# Side-chain replacements in a minibinder against a plant cysteine proteinase inhibitor

The target is a cysteine proteinase inhibitor from a flowering plant: MASLGGVSDSVGAQNDAEIESLAKFAIEEHNKKENALLEFARVLKAKEQVVAGTMHHLTLEAIDAGKKKIYEAKVWVKPWMNFKQLEEFKHSGDSEA

The starting design is an 80-residue minibinder: SLEFLEALKMYYYSQYAPLKNFMFKLMRLLARNMAEGSKEAKAKAKETRKIMKEVAKAMKKIAKKLQKVQRMYKKAAAAQ

Here is the predicted structure of the unmutated complex.
Amino acid sequence: MASLGGVSDSVGAQNDAEIESLAKFAIEEHNKKENALLEFARVLKAKEQVVAGTMHHLTLEAIDAGKKKIYEAKVWVKPWMNFKQLEEFKHSGDSEA
Amino acid sequence: SLEFLEALKMYYYSQYAPLKNFMFKLMRLLARNMAEGSKEAKAKAKETRKIMKEVAKAMKKIAKKLQKVQRMYKKAAAAQ
């Protein structure tokens, strides 16, 4: 989907709860698609970009078989349609033990 | 009950607030693209307006539900 604006940091206290919800959604969708058992731990970074809706770029920490790992996720949201879709989910590193 | 109607009002408000926040982002984006005025910026402005119309329609639907809940609340409160 073509961008309508640039990438910027997600800000605001109300956005923290929404961002956490999107991170959990991304993990749930990934687990379902890959038959995985990742457990949400925390959001490390969140950016967003206006497209037809918002593309959220999340850096998050999840637990995979007891090991903390860092993932990058892209979640596309159209709030006026109650639409969310996981566009990308990838392992990008490991958290220090 | 009055408690249920208050909860329903808060539910609809929680659906409305994200749309309002997104509309503000779209309005700022529209203003920037109109000021730039390039062919690409004009195309982005046109697409932004289309999305704004959809968001406004959704906001209007929720606003009508909130008005209905408020009327029900007033009737229920008056009956006690």

The site comprises the target's loop residues S3, L4, G5, V51, A52, G53, P79 and W80, and its strand residues E48, V50, T54 and N82. The binder meets it with two helices. All structures and binding effects here are computed, not measured. Each trial modifies the current lead, the best design so far.

## Trial 1: F22R

Swapped into the starting design, F22R severely impairs predicted binding. In the binder's first helix, F22 rests against the target's V50, G53, P79 and W80. With arginine, no reliable complex emerges, probably because a flexible, charged side chain suits this largely nonpolar patch poorly. F22 stays.

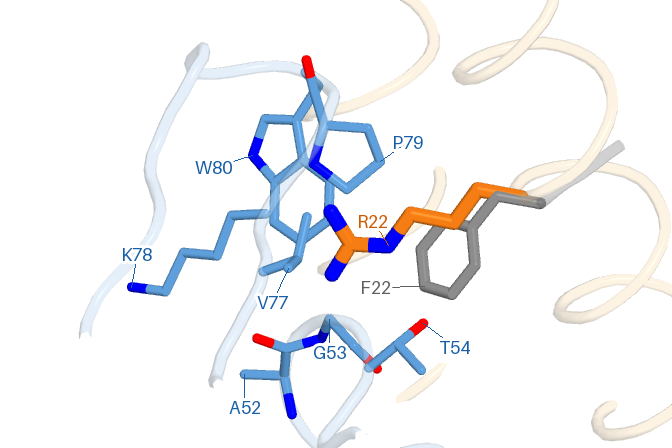
F22R overlaid on the earlier design's pose near target G53, P79 and W80, with the old side chain gray, the new one orange and target residues blue. Here and below, any dashes link polar atoms that lie close in one sampled model; a bond that most other predictions lack is treated as absent in the text.

## Trial 2: F22Y

For this binder, F22Y is predicted to help binding. Tyrosine gives up phenylalanine's contacts with target V50 and P79, but still lies against G53 and W80 and adds hydrogen bonds to the backbone of V51 and G53. Its hydroxyl likely anchors the ring to this loop. F22Y enters the lead.

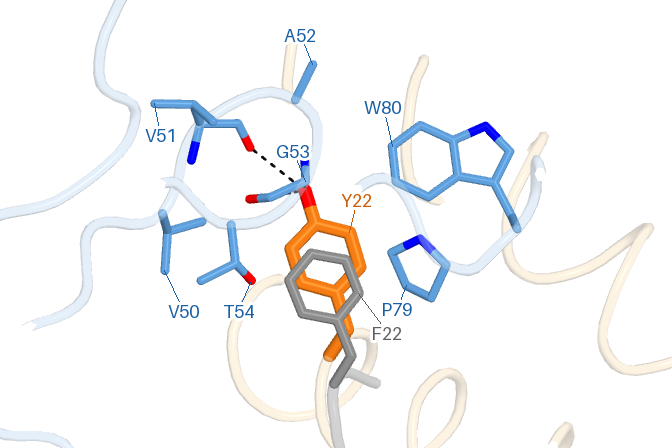
F22Y with target V50, V51, G53, P79 and W80.

## Trial 3: K44R and A58K

Against the current lead, K44R with A58K is predicted to make a poorer binder. Both sit in the second helix, and both keep their target partners, L4 for position 44 and W80 for position 58. The contacts neither explain the loss nor assign it to one replacement. Both are dropped.

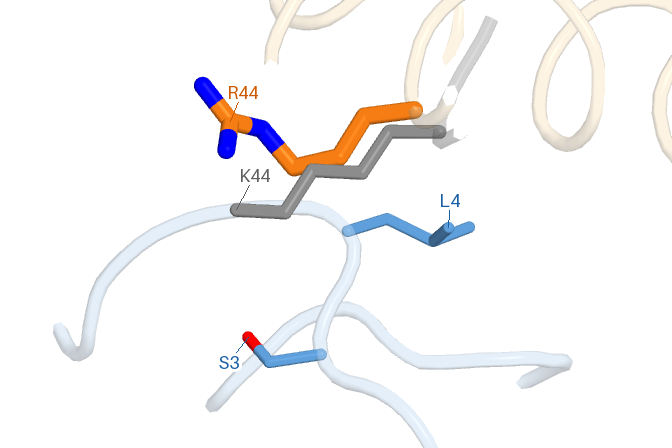
K44R beside target S3 and L4.

## Trial 4: L19Q

The computed outcome of L19Q is improved engagement of the target. Like leucine, glutamine at this first-helix position touches target P79 and W80, and binder E54 recovers a hydrogen bond to W80 seen in the starting design. A neutral, polar side chain may suit this spot, though the benefit could be indirect. L19Q is carried forward.

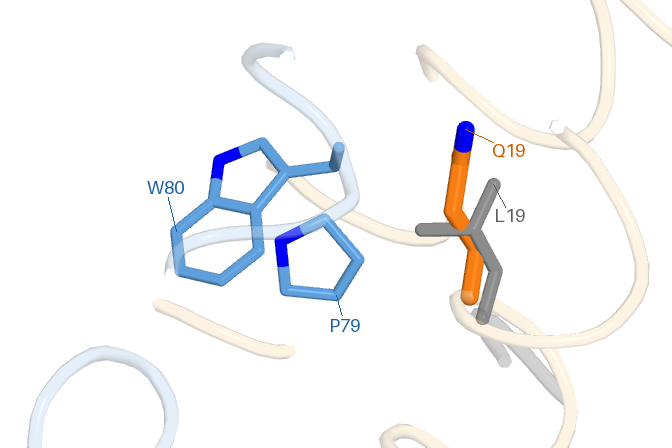
L19Q beside target P79 and W80.

## Trial 5: K44Y

Introduced into the current lead, K44Y sharply weakens modelled binding. Binder K44 only grazes target S3 and L4 in this lead, and tyrosine grazes S3 alone. So small a contact change does not account for so large a loss. K44 stays.

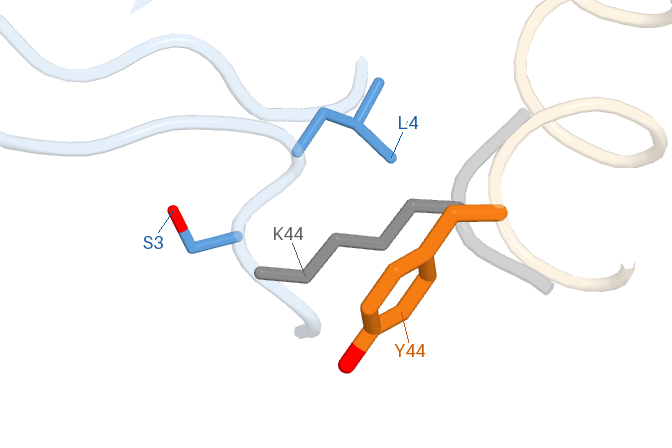
K44Y beside target S3 and L4.

## Trial 6: L29F

L29F is expected to hinder binding considerably. From the first helix, L29 reaches target L4, G5 and V50, whereas phenylalanine reaches only L4 and G5. The rigid ring may be too bulky to settle between these separate stretches of the target. The replacement is discarded.

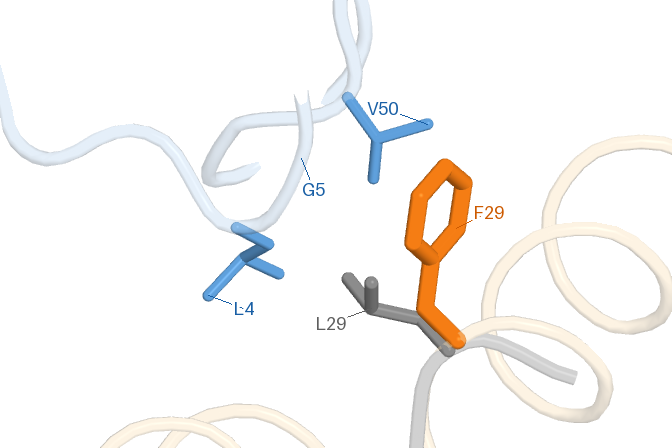
L29F with target L4, G5 and V50.

## Trial 7: T48A

T48A is predicted to leave the binder about as good as the current lead. Threonine and alanine at this second-helix position both just brush target L4, so the threonine hydroxyl appears to contribute little. The lead is unchanged.

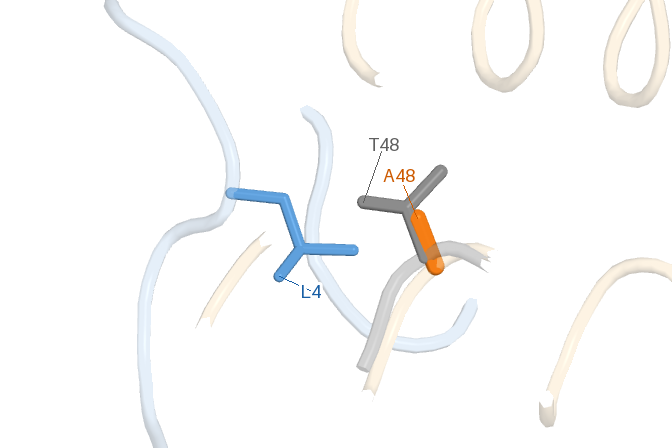
T48A near target L4.

## Trial 8: I51S

For predicted engagement of the target, I51S brings a large loss. In the second helix, I51 nestles against target A52 and W80; the serine variant cannot be placed on the target with confidence. Small, polar serine presumably cannot supply the nonpolar surface that joins those two loops. I51 stays.

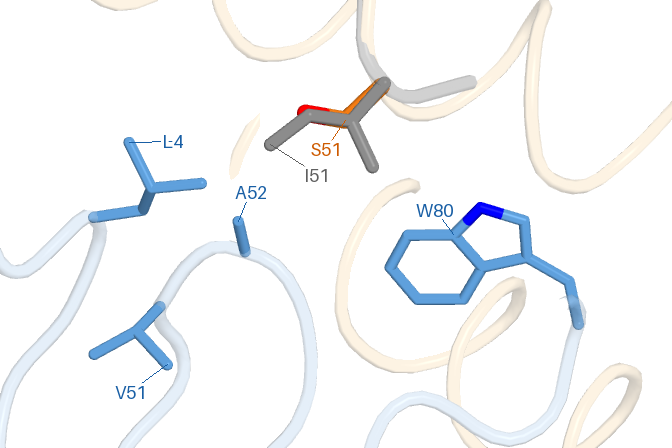
I51S superimposed on the earlier design's pose, with target L4, V51, A52 and W80.

## Trial 9: E54V

Swapped into the current lead, E54V scarcely alters predicted binding. The second-helix glutamate hydrogen-bonds to target W80, while valine makes nonpolar contact with it. Binder Y22 gains contact with target P79, but binder I51 and A58 lose theirs with W80. These changes may roughly cancel, and the lead keeps E54.

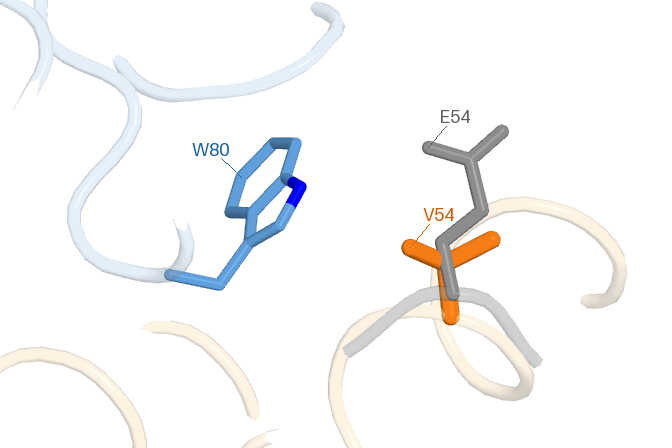
E54V beside target W80.

## Trial 10: L29T and T48A

For this binder, L29T with T48A helps computed binding. Threonine 29 keeps leucine's contacts with target L4 and V50 but not G5, and position 48 still only skims L4. Binder N33 gains a hydrogen bond to the backbone of L4.

Because T48A alone was neutral, L29T is the likelier source of the gain. A shorter side chain may let the target's N-terminal segment approach N33, consistent with the poor showing of bulky phenylalanine. Both replacements enter the lead.

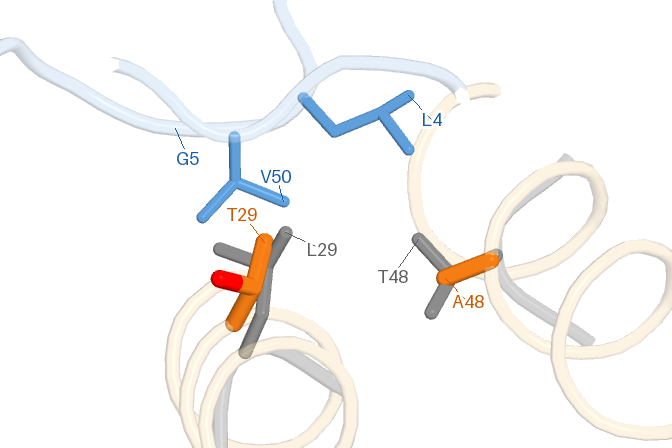
L29T and T48A with target L4, G5 and V50.

## Trial 11: A58K

Against the current lead, A58K alone is predicted to give a much poorer binder. Lysine touches target W80 as alanine does, but binder Q19 loses its contact with that ring. The longer side chain may disturb the fit around W80, which could also have contributed in trial 3. A58 stays.

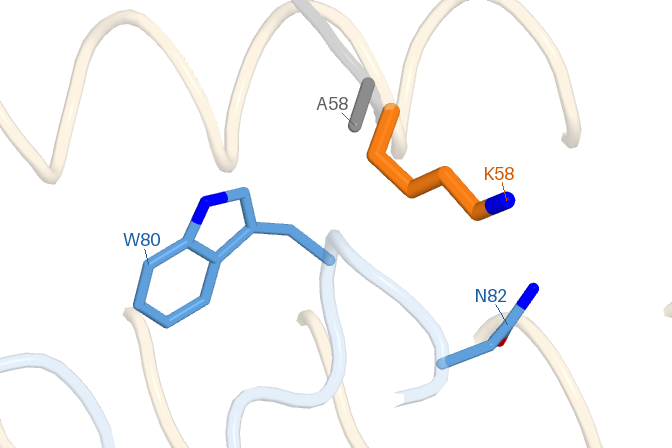
A58K with target W80 and N82.

## Trial 12: P18E and E47D

The modelled outcome of P18E with E47D is a steep loss of engagement. In the first helix, P18 lightly touches target P79; glutamate makes fuller contact but comes close to the target's own E18, a like charge. In the second helix, shortening E47 to aspartate leaves only a glancing contact with target L4. Repulsion, reduced packing or both could be responsible. Neither replacement is kept.

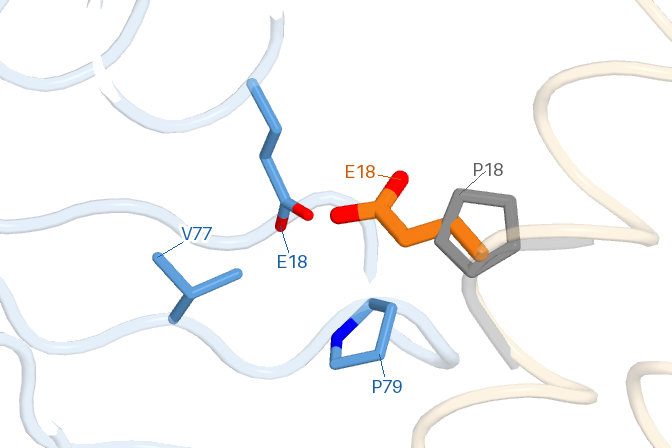
P18E with the target's E18, V77 and P79.

## Trial 13: P18K and Y22K

Together, P18K and Y22K greatly impair predicted binding. No dependable binding arrangement is found. The lead's P18 has only marginal contact with target P79, whereas Y22 bonds to the V51 and G53 backbone and lies against G53 and W80. Losing tyrosine is a plausible cause, but the pair does not isolate it. Both are dropped.

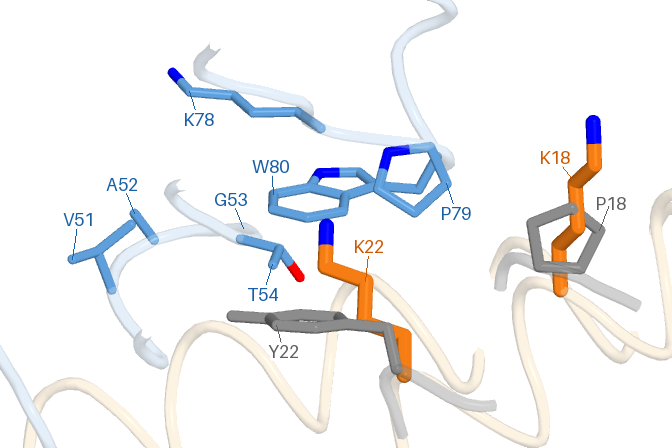
P18K and Y22K laid over the earlier design's pose, near target V51, G53, P79 and W80.

## Trial 14: Y22R

Y22R is expected to hinder binding severely. As in trial 1, arginine here yields no trustworthy complex. Although it can donate hydrogen bonds, it apparently cannot stand in for an uncharged aromatic ring against target G53 and W80. Y22 stays.

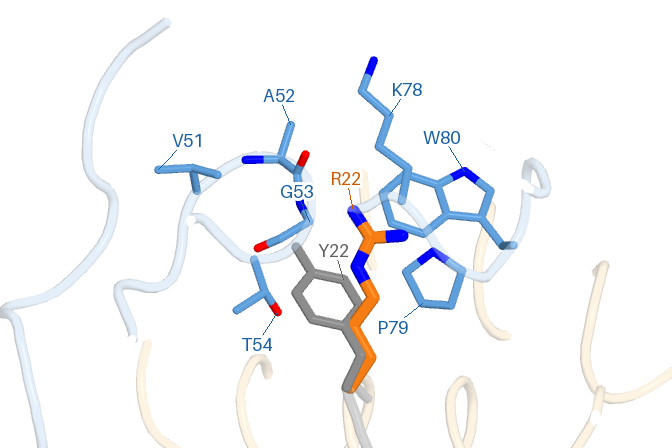
Y22R overlaid on the earlier design's pose, with target V51, G53, P79 and W80.

## Trial 15: A58F

Against the current lead, A58F is predicted to leave a far poorer binder. Phenylalanine retains alanine's contact with target W80, and binder Q19 even gains a hydrogen bond to the W80 backbone. These contacts do not explain the loss, but the similar result with lysine suggests that position 58 has little room for bulk. A58 stays.

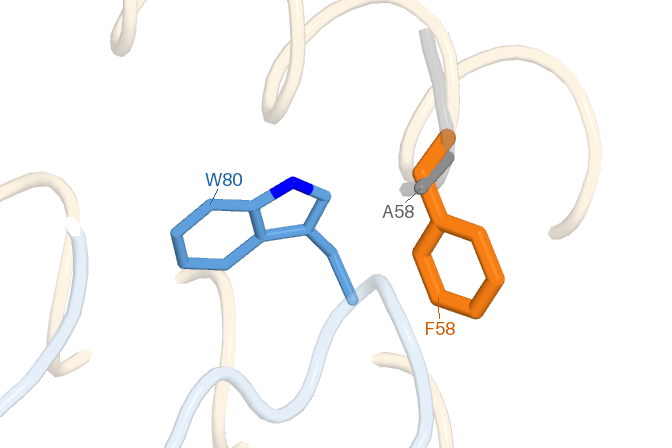
A58F beside target W80.

## Trial 16: A48G

The computed outcome of A48G is essentially no change. Glycine, like alanine, is at the very edge of contact with target L4. Although glycine generally destabilizes helices, all three small residues tried here fare similarly. The lead keeps A48.

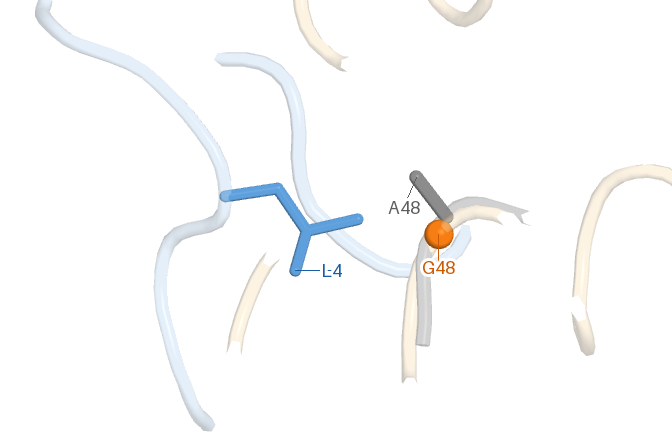
A48G near target L4.

## Trial 17: Q19R

Placed in the current lead, Q19R strongly reduces predicted binding. Arginine preserves glutamine's contacts with target P79 and W80 and adds hydrogen bonds to the P79 backbone and to N82. Its length or charge may carry a cost the contacts do not reveal; extra hydrogen bonds alone do not ensure a better design. Q19 stays.

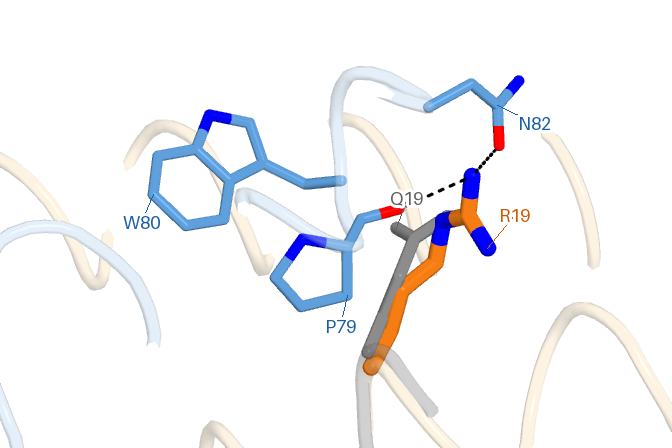
Q19R with target P79, W80 and N82.

## Trial 18: I51A

For this binder, I51A is predicted to hinder binding badly. Removing most of the side chain that meets target A52 and W80 leaves the complex without a well-defined arrangement. Since nonpolar alanine fares as poorly as serine, lost bulk is the likely problem in both. I51 stays.

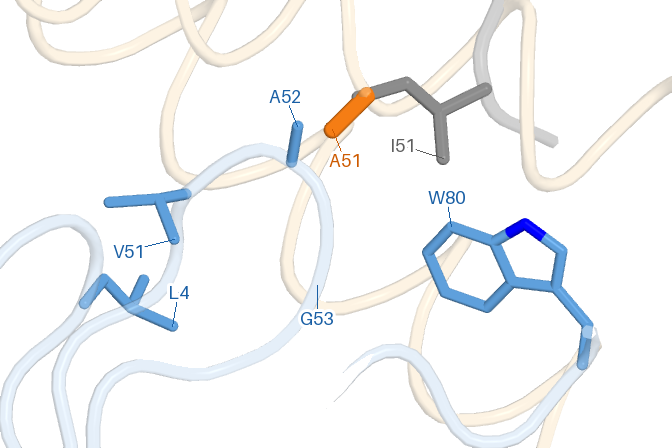
I51A superimposed on the earlier design's pose, with target L4, A52, G53 and W80.

## The resulting design and what the target favors

The best design is the lead from trial 10, carrying L19Q, F22Y, L29T and T48A: SLEFLEALKMYYYSQYAPQKNYMFKLMRTLARNMAEGSKEAKAKAKEARKIMKEVAKAMKKIAKKLQKVQRMYKKAAAAQ

Its interface is modelled with confidence, and it is predicted to bind far better than the starting design.

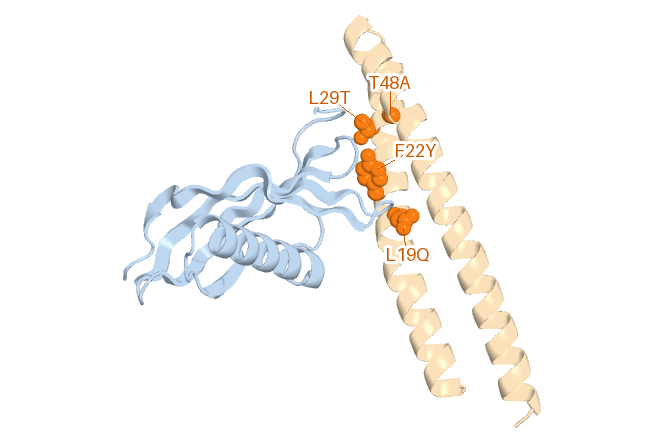
The whole final complex, with the target pale blue, the binder pale orange and side chains that differ from the start as orange spheres.

The predictions favor a close fit around target W80 and the neighboring V51 to G53 loop. Binder positions 22 and 51 appear to carry this interface. Position 22 wants an aromatic ring, preferably tyrosine with its backbone hydrogen bonds, and position 51 a sizeable nonpolar side chain such as isoleucine. Around them, the models prefer neutral glutamine at 19 and small alanine at 58. Binder V55 also contacts W80, while position 54 accepts glutamate or valine.

Near target L4 and V50, the predictions favor compact threonine at binder position 29, accompanied by the hydrogen bond from N33 to the L4 backbone. Binder K44 and E47 remain against L4, and position 48 tolerates threonine, alanine or glycine. The salt bridge from binder K25 to target E48 persists, though its importance is untested.

The predictions argue against arginine at 19 or 22, phenylalanine at 29, tyrosine at 44, a small residue at 51 and a large one at 58. More tentatively, since it was tried only in a pair, they discourage a negative charge at binder position 18, close to the target's E18.